The target is a DUF2505 domain-containing protein from Mycobacteriaceae.

Target sequence: MSKRTVSTVNFPAPAEKIYQDFASRDYWETLMSAYGWLTPVSEIHTFIVTDDGIDVVLKQNLPRIYLPPIAQKVMLTDMVITRVQHFAPFDHRKGSAIGSYGASVPAGPGSFTGVCTLTDTDQGSQLKLSSTCKVYIPFIGGKLEDLILYHLGDLFRVEEGFIADWISKHH

Starting minibinder: MKFPFGVSKEDLKDIMRENLERNKGTKEAKKYSLFIIAILVLYERFEGSFDDEIEELMEKLAEVVEENQ

Structure prediction before any mutation:
């Protein structure tokens, strides 16, 4: 009983250039800094680039001291969202790369995963994302899945704005 | 930066009420209530505020957590 959504992010640069940005640690450090409004203490846990592609693990941390008092009362640890991102090697013949991603919180009753494809377009490039969310809570899980996936679109628009700003400064 | 949040607050309240009604007293009630509270915290950072009814429902979720600690 998972829910799925498809989103598209457009870039004003060729896919190979965008892939090189994803292969840069500075890109992810800047992304983590840009999330300061949501998760003030965010970091790159893992960043590996090899002939097999790009592997990134991010820890987006909302420290317990920033939580509203009612949440502090019952939440014993920081709220840490772990994000994982993988991109397969760039396919120069197709002008594309495929990737996968996921996100989780400790002991959360669910899963969030996705697949994506970065491709060239007439105007630059695009990243198509197919996200799947499942929440293992009786009666309300489906409603939470709808809520999470609906707001994921808003987050992708935020990240699209960040990437456009990154491109303007680095290309 | 302003982020639109198109889901009505009534949908959030309905989720909280249904969880409190249907999952209260179950073995997993603490886990479910904590997850909903985590989502509400992110919602507040996204939108900047709660109304009084959301705060009241959040307090009830917190009571479920405390009763099962």
């Amino acid at each position: 009983m998972s829910k799925r959504t498809v989103s598209t992010v457009n870039f004003p640069a060729p896919a190979e250039k965008i892939y090189q940005d994803f292969a840069s640690r500075d890109y992810w450090e800047t992304l983590m800094s840009a999330y300061g409004w949501l998760t003030p203490v965010s970091e790159i846990h893992t960043f590996i680039v090899t002939d097999d592609g790009i592997d990134v693990v991010l820890k987006q941390n909302l420290p317990r001291i920033y939580l509203p008092p009612i949440a502090q009362k019952v939440m014993l640890t920081d709220m840490v969202i772990t994000r994982v991102q993988h991109f397969a090697p760039f396919d120069h013949r197709k002008g594309s790369a495929i990737g996968s991603y996921g996100a989780s919180v400790p002991a959360g009753p669910g899963s969030f995963t996705g697949v994506c494809t970065l491709t060239d377009t007439d105007q630059g490039s695009q990243l198509k994302l197919s996200s799947t969310c499942k929440v293992y809570i009786p009666f309300i899980g489906g409603k939470l899945e709808d809520l999470i996936l609906y707001h994921l679109g808003d987050l992708f628009r935020v990240e699209e704005g960040f990437i456009a700003d990154w491109i303007s400064k680095h290309h | 930066m302003k982020f639109p949040f198109g889901v009505s607050k009534e949908d959030l309240k309905d989720i909280m009420r249904e969880n409190l009604e249907r999952n209260k007293g179950t073995k997993e009630a603490k886990k479910y209530s904590l997850f909903i509270i985590a989502i509400l915290v992110l919602y507040e950072r996204f939108e900047g505020s709660f109304d009084d009814e959301i705060e009241e429902l959040m307090e009830k979720l917190a009571e479920v957590v405390e009763e099962n600690q």

All structures and effects described here are computed predictions, plausible but untested by experiment.

The first mutant is E18H/V65M/Q69R. Binder Glu18 forms a salt bridge with target Lys143, while Val65 and, marginally, Gln69 touch target Val74. Predicted binding is far weaker than for the starting design. No reliable complex emerges, so the missing negative charge is only a suspect.

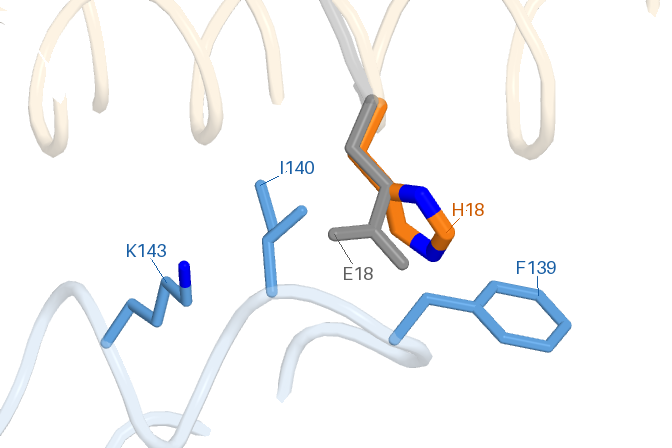
E18H beside target Phe139, Ile140 and Lys143, with the old side chain gray, the new orange and target residues blue. Here and below, any dashes link polar atoms that lie close in one sampled model; the text counts only contacts that most of the models share.

In L12R/L42M/A62M, binder Leu12 originally grazes target Leu147, Leu42 meets target Met79 and Ile81, and Ala62 faces target Ile70 and Val74. The set is predicted to be strongly deleterious. Docking becomes uncertain; perhaps these nonpolar sites resist charge or longer side chains.

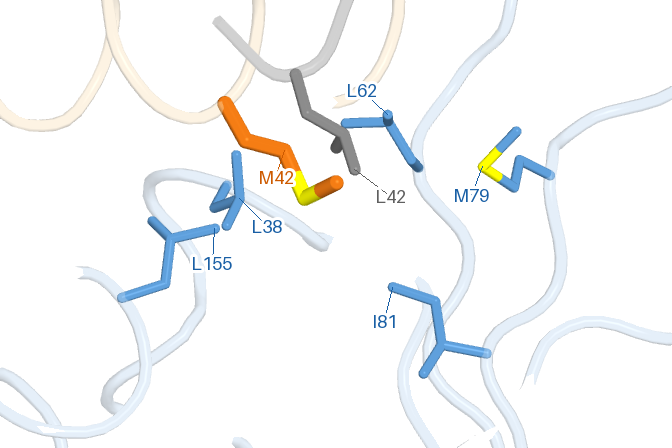
L42M among target Leu38, Leu62, Met79 and Ile81.

I15E/F35M/V41T changes binder Ile15, against target Ile140 and Leu144; Phe35, among target Val105, Pro109 and Val135; and Val41, on target Pro68 and Met79. Predicted binding is much weaker, with no convincing placement. Burying polar groups at hydrophobic contacts is probably costly.

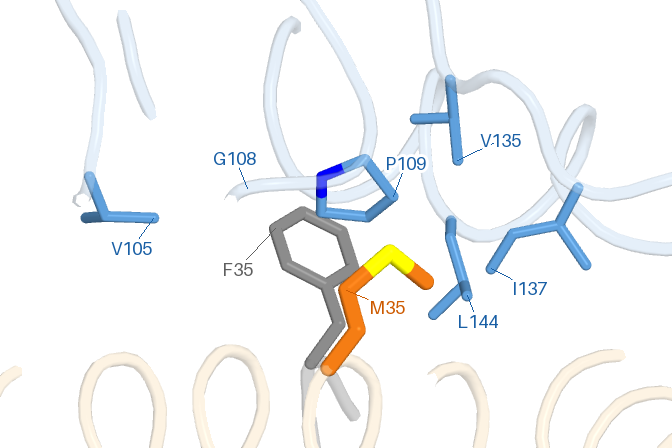
F35M among target Val105, Pro109, Val135 and Leu144.

Next comes P4F/N19V/L34I/E66K. Binder Pro4 has no stable partner, Asn19 and Leu34 touch target Ile140 and Val74 respectively, and Glu66 pairs with target Lys73. The predicted effect is strongly deleterious. Phe4 reaches target Trp37, but salt bridges to target Lys73 and Lys143 disappear, and the new β-branched residues may strain their helices.

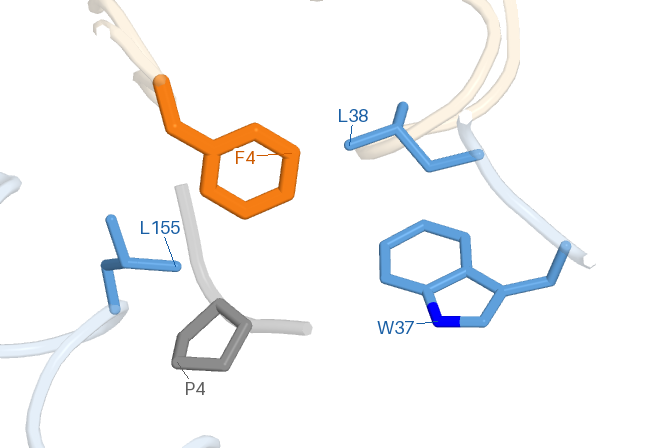
P4F near target Trp37, Leu38 and Leu155, with the old binder superposed on the new pose.

N23F/K31W/V65R replaces binder Asn23, which hydrogen-bonds to the backbone of target Pro138, along with Lys31 near target Pro109 and Val65 on target Val74. Predicted binding is far weaker. The binder finds no dependable position, possibly because phenylalanine cannot supply that hydrogen bond.

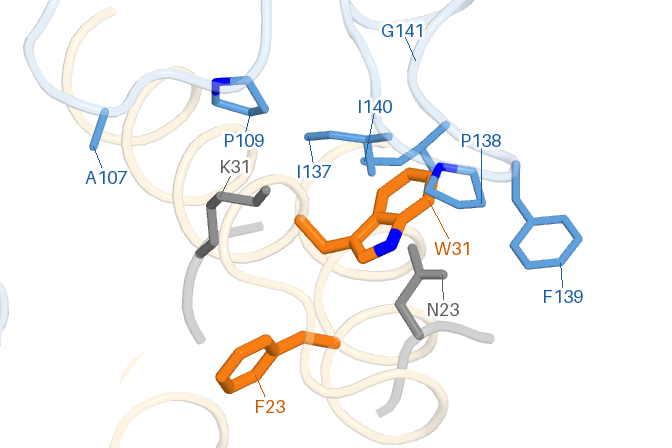
K31W and N23F, superposed on the earlier pose, near target Ala107, Pro109 and Pro138.

In P4R/R22K/A62V, binder Pro4 starts without a partner, Arg22 lies on target Phe139, and Ala62 faces target Ile70 and Val74. Predicted binding is stronger, making this the incumbent. Arg4 hydrogen-bonds to target Tyr150, Lys22 keeps arginine's contact, and Val62 additionally reaches target Lys73. These gains seem to outweigh binder Glu66's lost salt bridge.

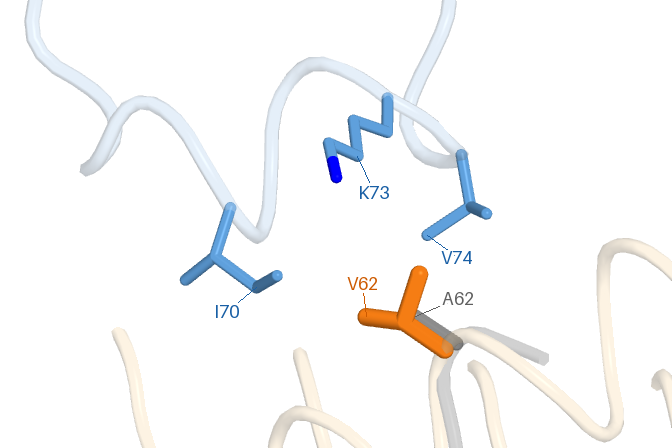
A62V against target Ile70, Lys73 and Val74.

On that background, F3N/V7E/N19F alters the binder's scarcely engaged Phe3 and Val7, plus Asn19 on target Ile140. It is predicted to be neutral and is not kept. Phe19 adds target Ile137, while Asn3 and Glu7 remain unengaged; packing lost elsewhere may cancel the gain.

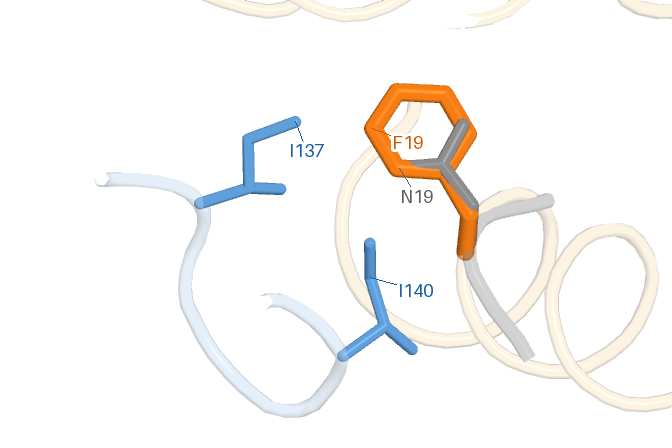
N19F beside target Ile137 and Ile140.

Y32F/I37L/E44D lies in the binder's second helix: Tyr32 covers target Ile137 and Pro138, Ile37 meets target Ala71 and Met75, and Glu44 touches target Pro68. Predicted binding is weaker. Phe32 retains its partners, but Leu37 and Asp44 lose target Ala71 and Pro68 respectively. Binder Val41 and Leu42 also leave target Met79, suggesting a poorly seated helix.

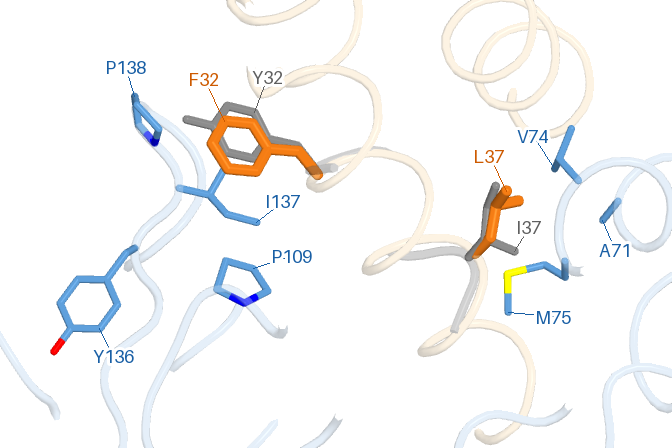
Y32F and I37L with target Ala71, Met75, Ile137 and Pro138.

F35W/R45V/V62I involves binder Phe35, on target Pro109, Val135 and Leu144; Arg45, hydrogen-bonded to the backbones of target Trp37 and Leu38; and Val62, around target Ile70. It is predicted to be highly deleterious. Val45 cannot make those bonds and Trp35 shifts toward target Gly108; either could be responsible.

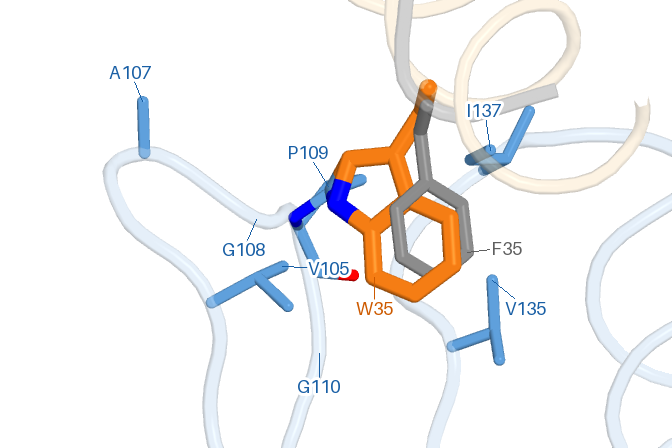
F35W among target Val105, Gly108, Pro109 and Val135.

In K31E/I36L/A38G/F46M, binder Lys31, Ile36 and Phe46 contact target Pro109, Ile140 and Trp37 respectively, while Ala38 skims target Met75 and Met79. The combination is predicted to be beneficial and becomes the incumbent. Leu36 moves to target Ile137, joined by binder Phe35, and Met46 stays on target Trp37. A better fit against the target's Ile137 loop is plausible, though no mutation is isolated.

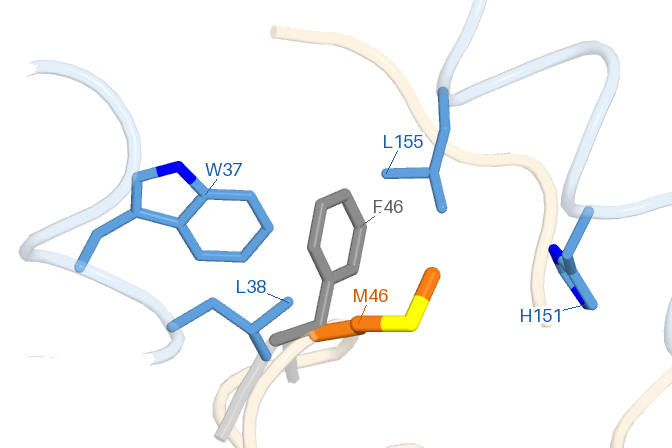
F46M near target Trp37, Leu38, His151 and Leu155.

N19A/I37L/Y43L changes binder Asn19 on target Ile140, Ile37 on target Met75, and Tyr43, just brushing target His151. Predicted binding is essentially unchanged, so the incumbent stays. Ala19 preserves its contact and Leu37 adds target Ala71, suggesting that both sites have some latitude.

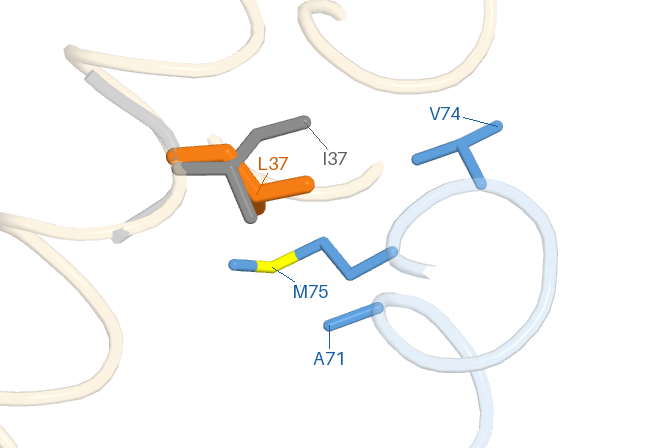
I37L beside target Ala71, Val74 and Met75.

With N23K/V41L/E66Y, the binder residues concerned are Asn23, bonded to target Pro138; Val41, against target Pro68 and Met79; and Glu66, on target Val74. Much weaker binding is predicted. Without a trustworthy complex, a lost hydrogen bond or crowding by Leu41 remains conjecture.

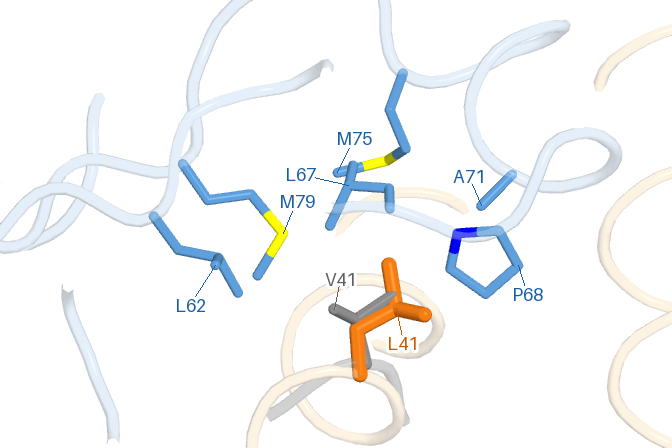
V41L among target Leu67, Pro68 and Met79.

F35W/E59D/V65L revisits binder Phe35, now on target Val105, Pro109 and Ile137, alongside Glu59 on target Ile70 and Val65 on target Val74. The predicted effect is severely deleterious. Trp35 trades target Val105 and Ile137 for Gly108 and Val135, and the shorter Asp59 nearly loses contact. Both tryptophan mutants fare badly, hinting that the ring is too large.

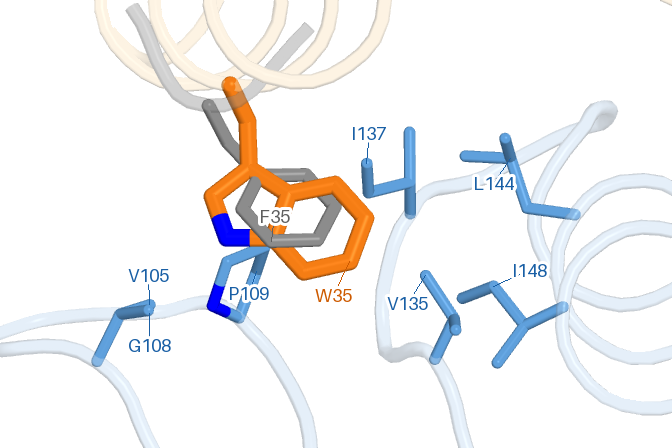
F35W with target Gly108, Pro109, Val135 and Ile137.

E18K/N23S/Y32F changes binder Glu18, paired with target Lys143, and Asn23 and Tyr32, both at target Pro138. Predicted binding is far weaker. Phe32 still packs, but Ser23 loses the hydrogen bond and Lys18 the salt bridge. Binder Asp11 takes over that bridge, apparently without compensating.

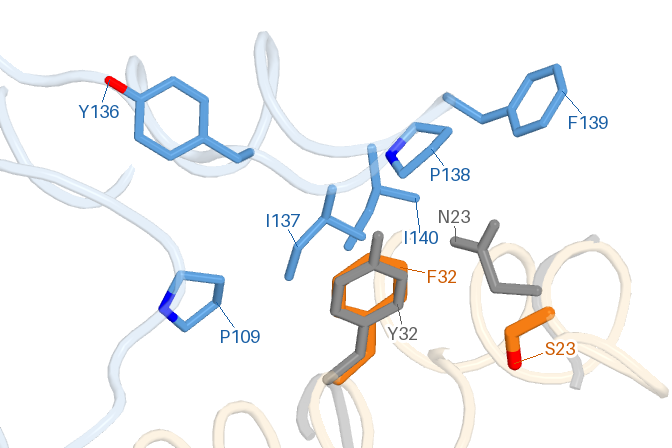
Y32F and N23S around target Ile137, Pro138 and Phe139.

In S8T/N19V/K22N, binder Ser8 initially touches target Tyr150 and hydrogen-bonds to His151, while Asn19 and Lys22 rest on target Ile140 and Phe139. This mutant is predicted to be strongly deleterious. Val19 and Asn22 keep their partners, but Thr8 disengages and binder Asn23 loses its hydrogen bond, probably loosening the first helix at both ends.

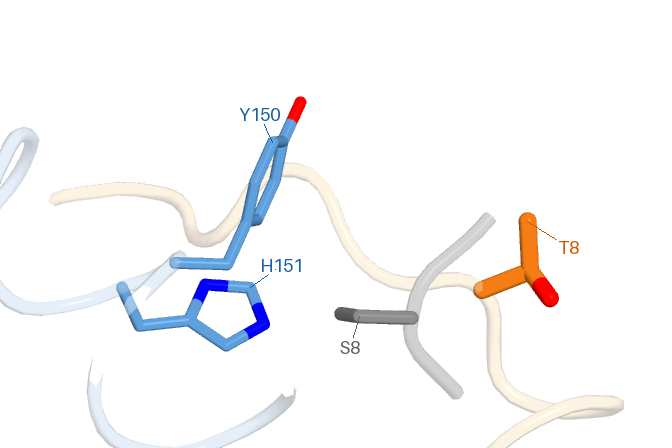
S8T beside target Tyr150 and His151.

F5Y/S8G/M46E replaces binder Phe5 and Ser8, both on target His151, and Met46, on target Trp37. Weaker binding is predicted. Tyr5 and Gly8 both let go of the histidine, and Glu46 keeps its contact but presumably pays for bringing charge to a nonpolar patch.

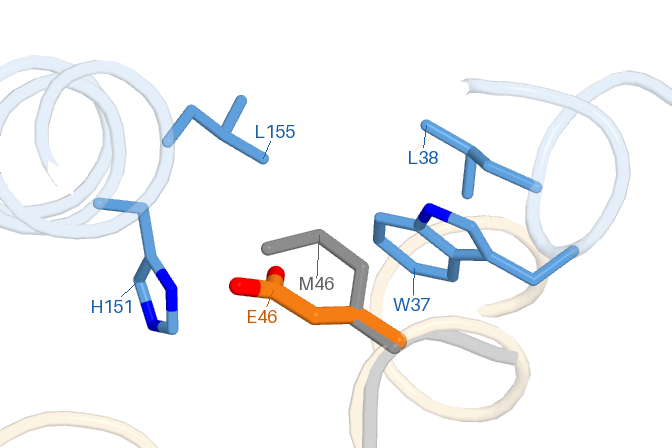
M46E near target Trp37, Leu38 and Leu155.

G6E/D11E/T26S alters binder Gly6 and Thr26, neither in lasting contact, and Asp11, which grazes target Leu147. Predicted binding is stronger, and all three mutations are kept. Glu11 just reaches target Lys143, while binder Met1 and Arg4 settle against target Asp154. The mutated residues' contacts explain little; glutamate's preference for helices may contribute.

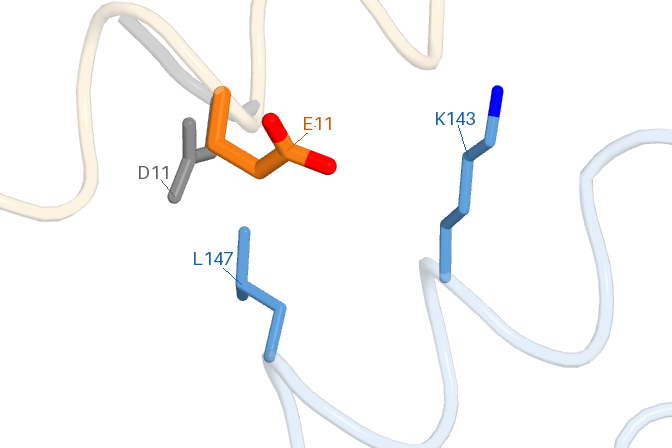
D11E near target Lys143 and Leu147.

R4P/N23F/L34I changes binder Arg4, now hydrogen-bonded to target Tyr150 and paired with Asp154, plus Asn23 on target Pro138 and Leu34 on target Val74. It is predicted to be highly deleterious. Pro4 and Ile34 make only glancing contact. Phe23 spreads over target Ile137 through Ile140, but that packing seemingly cannot replace the lost polar bonds.

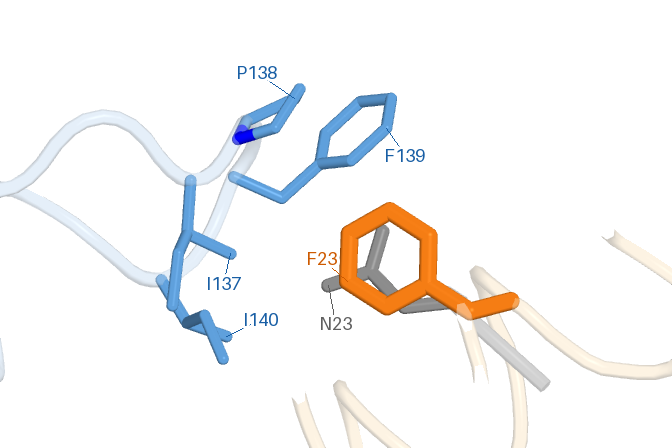
N23F against target Ile137, Pro138, Phe139 and Ile140.

The best design combines P4R/R22K/A62V, K31E/I36L/A38G/F46M and G6E/D11E/T26S, and its predicted binding is far stronger than the start's, with a confidently modelled interface.

Final sequence: MKFRFEVSKEELKDIMRENLEKNKGSKEAKEYSLFLIGILVLYERMEGSFDDEIEELMEKLVEVVEENQ

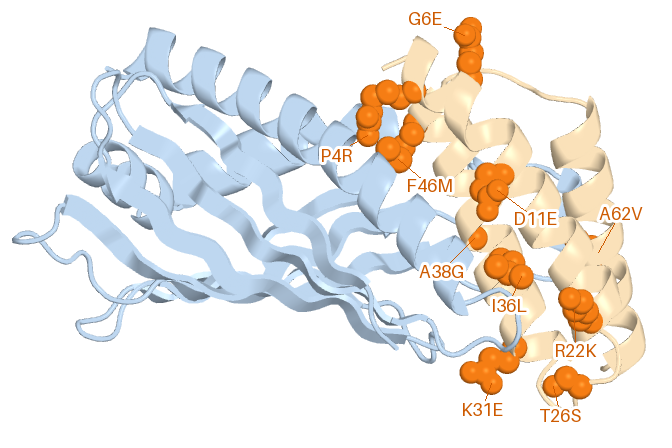
The final complex, with the target pale blue, the binder pale orange and side chains differing from the start as orange spheres.

The predictions favor a hydrophobic binding face held by polar anchors, although grouped mutations leave individual roles inferred. On the binder's first helix, that means Arg4 for target Tyr150 and Asp154, a small hydroxyl at Ser8 for target His151, nonpolar Ile15 for target Ile140, acidic Glu18 for target Lys143, and the Asn23 amide for the target's Pro138 backbone. The second helix supplies Tyr32, Phe35 and Leu36 around target Ile137, aliphatic Val41 and Leu42 on target Met79, and Arg45 and Met46 at target Trp37, for backbone bonding and packing respectively. On the third, compact Val62 suits target Ile70 and Val74. The predictions argue against tryptophan at binder position 35, polar groups at these hydrophobic contacts, and replacing the hydrogen-bonding side chains of Arg4, Ser8, Asn23 or Arg45.